The target was the bacterial aklanonic acid methyltransferase DauC.

Target sequence: MAQITHGIRSILSHPAVYSGFQRFMGAERDRANYVNEYLMASSGMRVLDIGCGPADILAHLPDVEYYGFDISERYIAQANARFSARNARFTCAMVDEDRLAALPRFDRVIAIGLLHHLDDQDAIAVLRMVAARLAPGGRVVTLDPCFTDDQNAIARWLVKSDRGQNVRTREGYNALAQQAFSRVQATVRHKSWIPYTHCHLVCELD

Starting binder sequence: QALYQQFFSPGEEDDPSRSPKYRAMRRLLRAFMYFLENFLRDRGYSDAEIERIFRELYDEYKRDPDIMRPFLPLL

Co-folded model of the target and the binder:
Amino acid sequence: MAQITHGIRSILSHPAVYSGFQRFMGAERDRANYVNEYLMASSGMRVLDIGCGPADILAHLPDVEYYGFDISERYIAQANARFSARNARFTCAMVDEDRLAALPRFDRVIAIGLLHHLDDQDAIAVLRMVAARLAPGGRVVTLDPCFTDDQNAIARWLVKSDRGQNVRTREGYNALAQQAFSRVQATVRHKSWIPYTHCHLVCELD
Amino acid sequence: QALYQQFFSPGEEDDPSRSPKYRAMRRLLRAFMYFLENFLRDRGYSDAEIERIFRELYDEYKRDPDIMRPFLPLL
């Protein structure tokens, strides 16, 4: 009947659905930028993803050997179903020293949305653990929300309201990483379609 | 709990026996249905209501995948 066609047609033409999806697709662009500008992974590299979720970032990676860790059974099940054809292994657990010691060293480590959920002590411990498992020339790249001096009042309010309990400034994230890495590059990026600010850390031992 | 996933097979988006356009449209549909599920849940829709909407969307998509063209990224 017309109501079934009218019902889905209404949803597809709804301005909030369209504009919301375009904002959502900016997240895919941000993942692509993360990979191409900061992570710079190449085919054949080994990649660790801490807190991988459903592994959205893997869709943007070349043919790598990928190891994803997340505590969510639901996310791990989604990742396995989605990426069964990739060279990927998903583990439903928090990453720890014993699990990493059983694996080869990593060329690249992904930590998206991780640090802002950890207090300083736990964040430094995770960063040190990962630094110990990097291959020569390896890097760790993080991405987390942050406060900056040049964000506007609305963006500050949105970042302040983020449920992540340990949102930091760029300088705050940089200081954590310097406890584990000799080279740290912190870059702040604003999203034009939402007043929200993120910080990338590129962390290397040499 | 992710209702949209029942409409997709593992690895289908990388199946080389399908045209690049077909694979791109499947990726777009998956991304859209993922977004739409969260959008509807945030507005109080039940699992049953979301699943019915997804069946309607998928039936329309099968008839005409070009219903998704307005949602192609303009990056």

All structures here were predicted, and every outcome was computed from their interfaces rather than measured.

The first candidate carried Q5→P in the binder's first helix, where the glutamine had no steady contact with the target. Predicted affinity was essentially unchanged. Proline made no contact either, and although binder E60 gained a salt bridge to target R9, the starting sequence remained the working design.

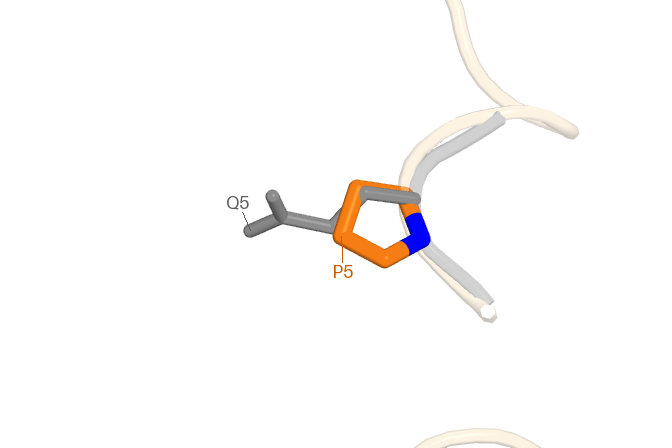
Q5→P, with the old binder laid onto the new pose and no target residue near enough to draw; close-ups show the old side chain in gray, the new in orange and target residues in blue. The close-ups each come from a single predicted structure, whose polar contacts are dashed; some don't hold up in repeat predictions, and the text doesn't count them.

A31→M lengthened a second-helix side chain that had rested against target F21. The modelled interaction became stronger, and this candidate became the working design. In a shifted pose, methionine packed against target F24, M25 and W193, while binder E60 gained contact with target I8 and binder E56 lost target I4. The long, flexible side chain probably covered nonpolar surface beyond alanine's reach.

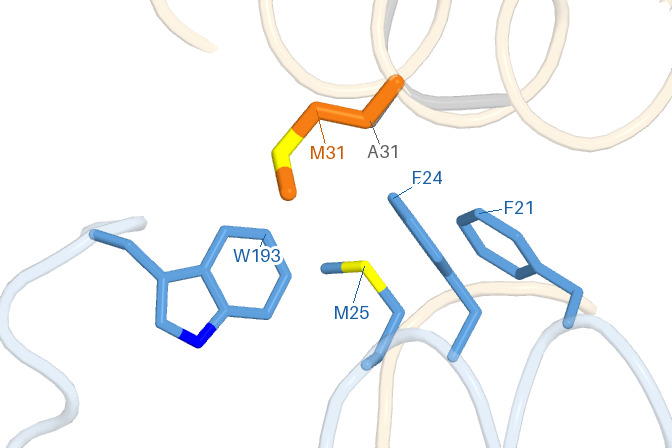
A31→M with target F21, F24, M25 and W193, the old binder laid onto the new pose.

In the third helix, F54→L replaced a phenylalanine that had no stable contact with the target. The predicted effect was neutral, and F54 was retained. Leucine also stayed clear of the target, which may explain why the ring was dispensable.

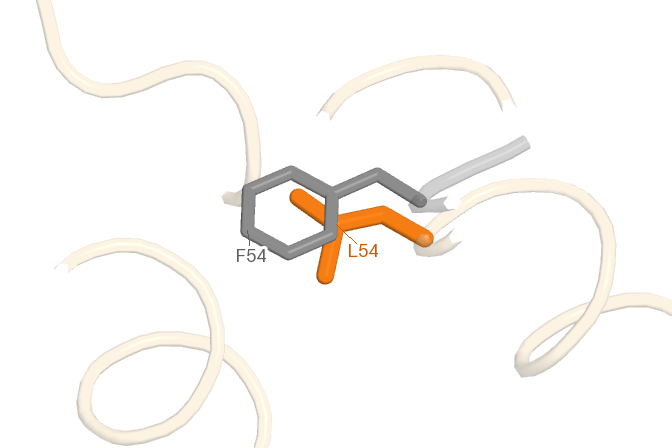
F54→L, with no target residue close enough to draw.

A24→G removed a second-helix methyl group that had only grazed target I154. Predicted affinity stayed about level, so the substitution was not kept. Glycine brushed target I154 and L158, and binder P20, L72 and P73 picked up target A153, L158 and I194, respectively, without evident benefit.

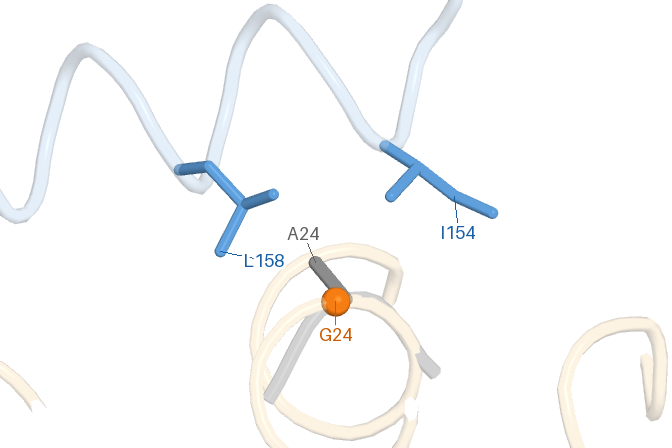
A24→G with target I154 and L158, the old binder laid onto the new pose.

F35→Y added a hydroxyl to a second-helix ring that lay against target V17, G20, F21 and F24. The modelled interaction became far weaker, and F35 stayed. The candidate could not be placed on the target with confidence, so its contacts were unknown. A plausible reason was that this close-fitting, nonpolar site offered the hydroxyl neither room nor a hydrogen-bonding partner.

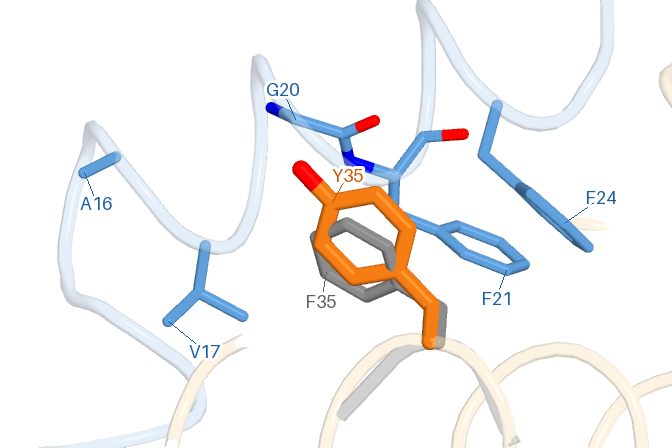
F35→Y laid onto the earlier design's pose, with target A16, V17, G20, F21 and F24.

L74→W enlarged a fourth-helix residue that had no persistent target contact. There was little change in predicted affinity, and leucine was retained. Tryptophan found no steady partner either, so its extra surface apparently went unused.

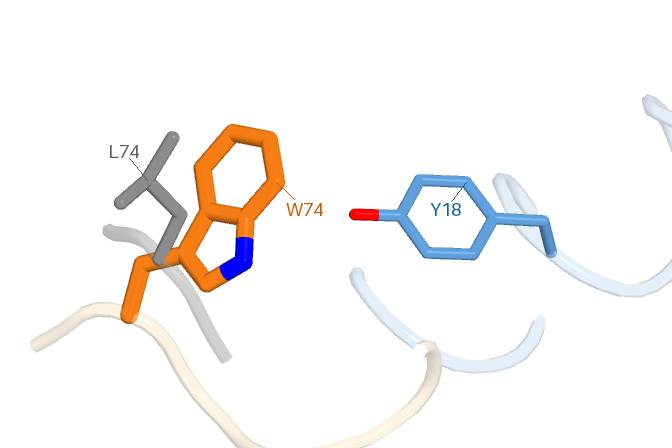
L74→W with target Y18, the old binder laid onto the new pose.

At the binder's C-terminus, L75→M replaced a loop residue with no steady hold on the target. The predicted effect was negligible, and the working design stood. Methionine packed against target D30, R31, Y34 and L143. Binder D66 and R69 reached target W157 and L158, and binder L72 formed a backbone hydrogen bond to target Q22. Binder M31 lost target M25, however, which may have offset these gains.

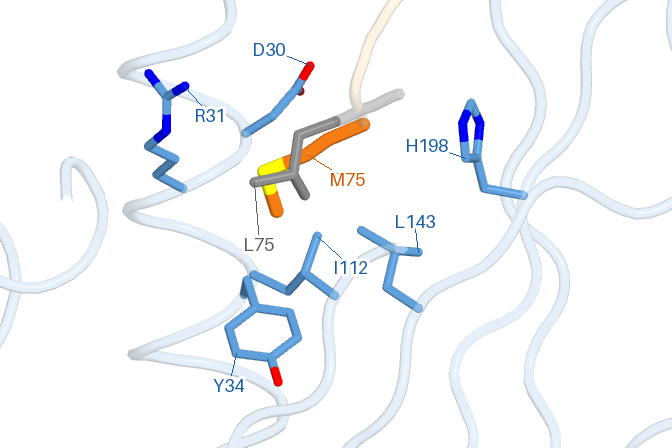
L75→M with target D30, R31, Y34, I112, L143 and H198.

L75→Y put a polar aromatic ring in place of the same unengaged leucine. The modelled interaction was about as strong as before, and the candidate was set aside. The pose shifted, with tyrosine lying against target H117 and Q165 and hydrogen-bonding to the latter. Binder D66, R69 and L72 gained the same contacts as with methionine, while binder M31 lost target M25 and binder E60 lost target I8.

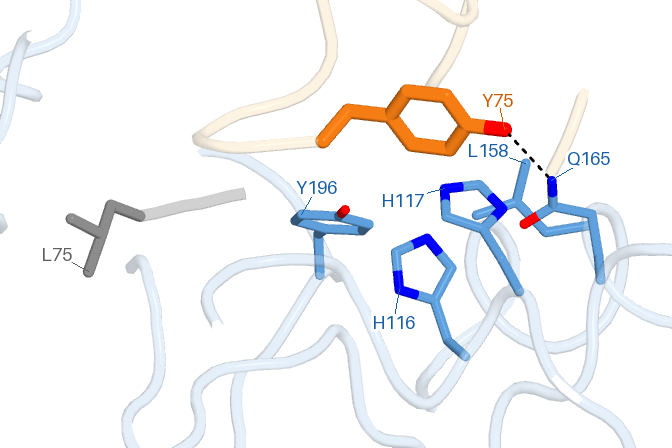
L75→Y with target H116, H117, L158, Q165 and Y196, the old binder laid onto the new pose.

L75→F exchanged that free leucine for a nonpolar ring. Predicted affinity hardly moved, and L75 was kept. Phenylalanine met target D30, R31, Y34, I112 and L143 and made a backbone hydrogen bond to target K191. Binder L72 again bonded to target Q22, and binder P73 touched target Y196. Because nothing was lost here, offsetting losses could not explain the whole series. More likely, the terminus was adaptable and its contacts contributed little.

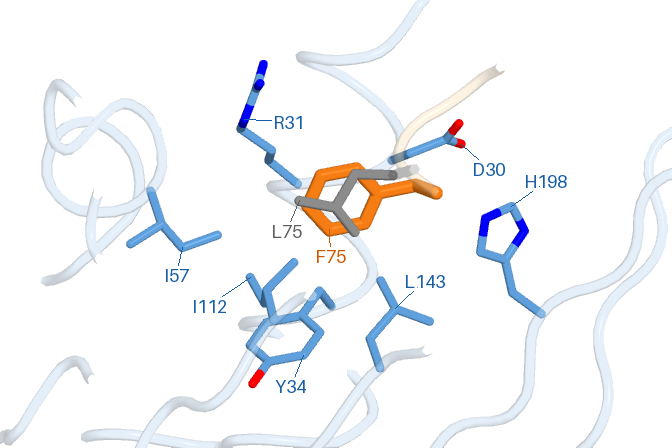
L75→F with target D30, R31, Y34, I57, I112, L143 and H198.

F39→N placed a small polar amide in the second helix, where the ring had covered target A16 and V17. The predicted effect was strongly negative, and the substitution was dropped. No reliable pose emerged. Asparagine probably could not replace the ring's hydrophobic packing, and it is also less suited to a helix.

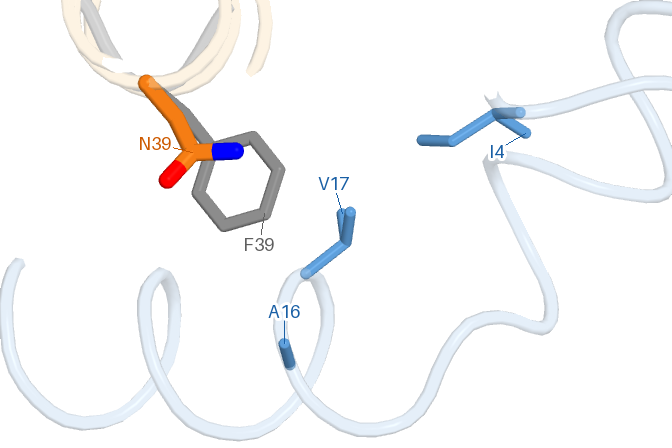
F39→N laid onto the earlier design's pose, with target I4, A16 and V17.

D66→E lengthened an acidic fourth-helix residue that had no consistent target partner. Predicted affinity was much the same, and D66 remained. Glutamate likewise made no steady contact. Elsewhere, binder P20 and A24 met target A153 and W157, and binder M31 gained target I194 but lost target F24, changes that apparently mattered little overall.

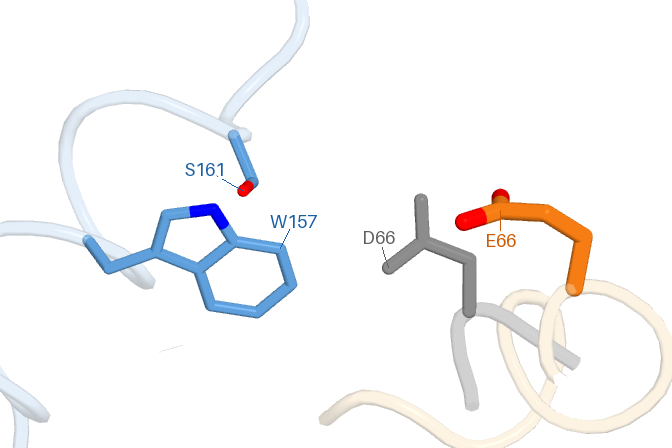
D66→E with target W157 and S161.

P73→H altered a fourth-helix proline that had touched target M25 at the start but had no steady contact in the working design. The modelled interaction became far stronger, and this candidate became the new working design. Histidine packed against target Y18 and hydrogen-bonded to it. The pose also shifted: binder Y4 hydrogen-bonded to target R82 and binder Q5 to that residue's backbone, although binder R30 brought a like charge close to it. Histidine probably suited the tyrosine by offering both a flat ring and a polar partner, but the new pose and the removal of proline's backbone constraint may also have contributed.

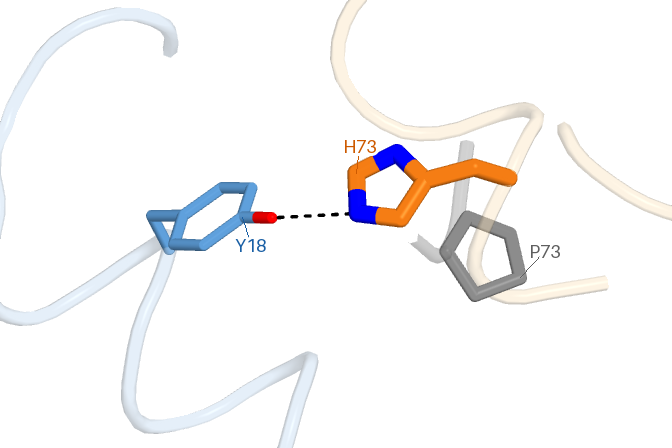
P73→H with target Y18, the old binder laid onto the new pose.

K62→E reversed the charge of a third-helix residue with no regular target contact. The predicted effect was neutral, and lysine was kept. Glutamate also lacked a partner, suggesting that the target was largely insensitive to charge at this position.

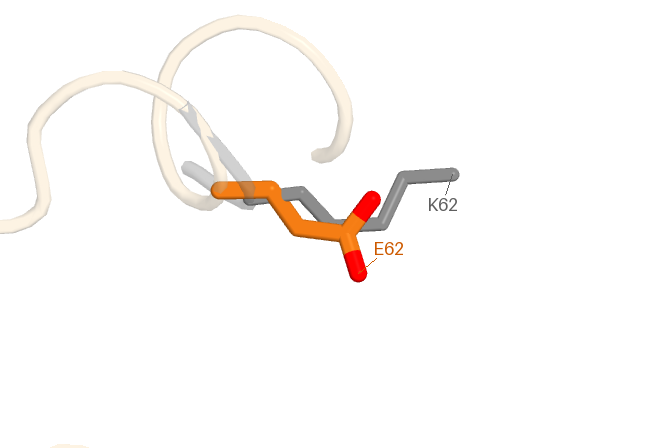
K62→E, with no target residue close enough to draw.

N38→W introduced a large ring in the second helix, where asparagine had lightly touched target Q78. Predicted affinity was lower, so N38 was retained. Tryptophan packed against target Q78, and binder Y34 gained a hydrogen bond to target R82. These added contacts did not explain the decline, though a bulky ring may have fitted poorly at this polar edge.

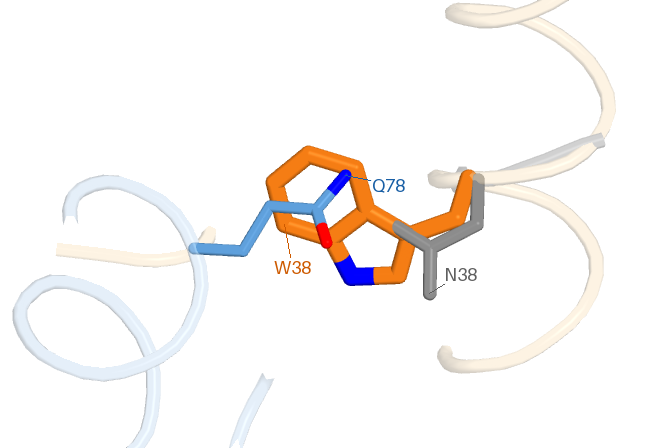
N38→W with target Q78.

R26→M removed a positive charge from a second-helix position without a steady target contact. The modelled interaction held about level, and the working design was unchanged. Methionine made no contact of its own. Binder R30 no longer lay close to target R82, but relieving that possible repulsion brought no clear advantage.

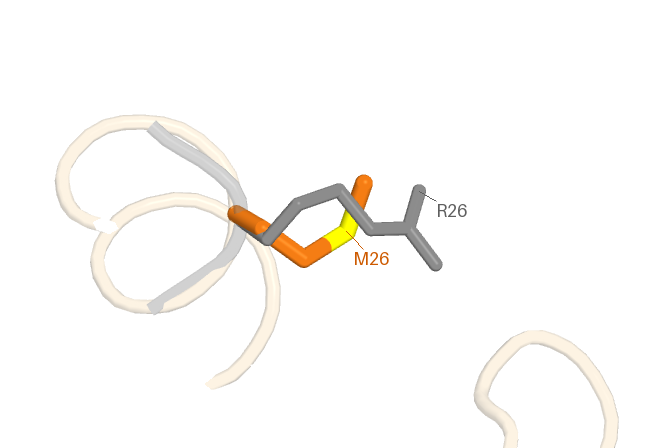
R26→M, with no target residue close enough to draw.

N38→Y substituted tyrosine for the asparagine that skimmed target Q78. Predicted affinity was much lower, and the candidate was discarded. Tyrosine made no steady contact, and binder Y4 lost its hydrogen bond to target R82. Together with the tryptophan result, this suggested that large aromatic residues were poorly accommodated here, although the contacts did not fully explain why the smaller ring fared worse.

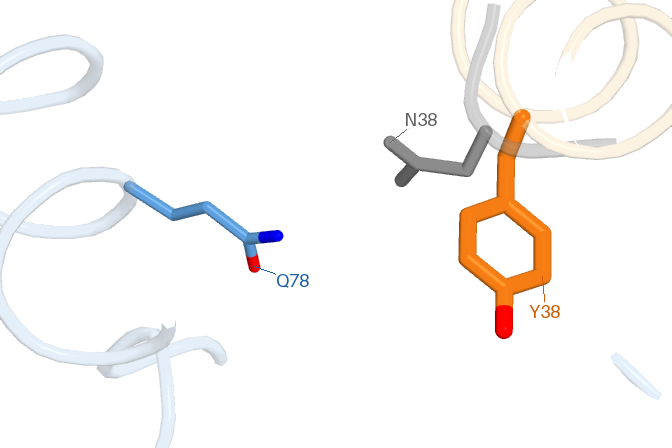
N38→Y with target Q78.

E56→D shortened a third-helix side chain that had leaned on target I8. The predicted effect was negligible, and E56 was kept. Aspartate lost the contact, which had therefore probably contributed little.

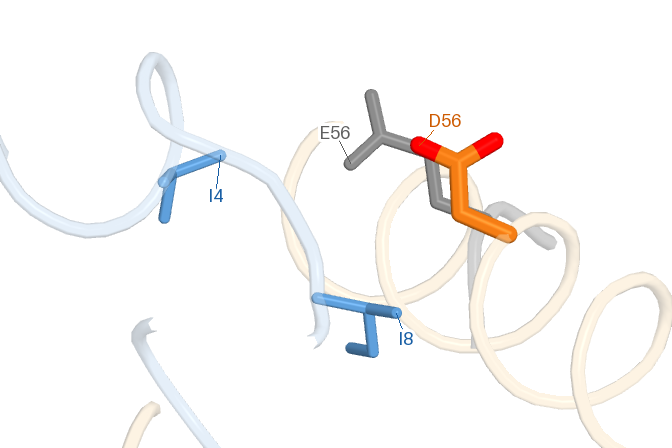
E56→D with target I4 and I8.

The best design overall carried A31→M + P73→H. Its modelled interaction was far stronger than that of the starting binder, and its interface was predicted with confidence.

Final binder sequence: QALYQQFFSPGEEDDPSRSPKYRAMRRLLRMFMYFLENFLRDRGYSDAEIERIFRELYDEYKRDPDIMRPFLHLL

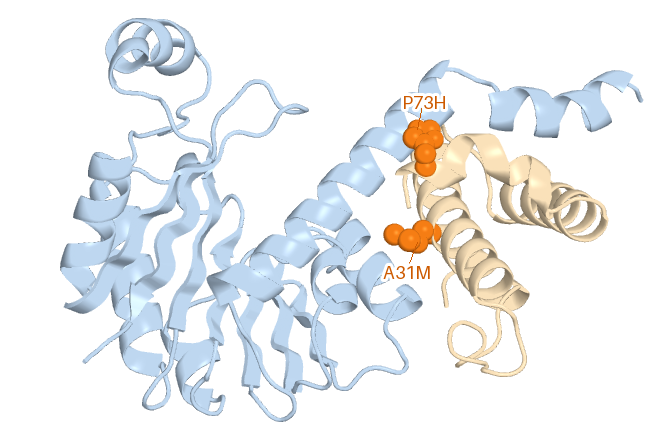
The final complex, with the target in pale blue, the binder in pale orange and the side chains that differ from the start as orange spheres.

The predictions favored a hydrophobic binder face laid across the target's helical stretch from I8 to M25. At its center, binder F35 covered target G20, F21 and F24, and binder F39 covered target A16 and V17. Both were best left as nonpolar rings, since tyrosine at 35 or asparagine at 39 sharply lowered predicted affinity. Binder L28, F32, L36, I53, L57, I67 and F71, which were not varied, extended this face over target I8, I11, L12, Y18 and F21. Binder position 31 favored a long nonpolar side chain, with methionine finally resting on target F24, M25 and E28. Position 73 favored histidine, which could both pack against and hydrogen-bond to target Y18.

Polar contacts bordered this core, though their individual value was not established. Binder Y4 and Q5 bonded to target R82 and binder Y34 to target D56, while binder D42 and E60 formed salt bridges with target R74 and R9, respectively. Binder L74 and L75 also met the target in the final pose, both touching its M25, but their substitutions had been tried only before H73 was introduced. The predictions favored keeping the small, polar N38 over a bulky aromatic residue, and gave no reason to add peripheral contacts for their own sake.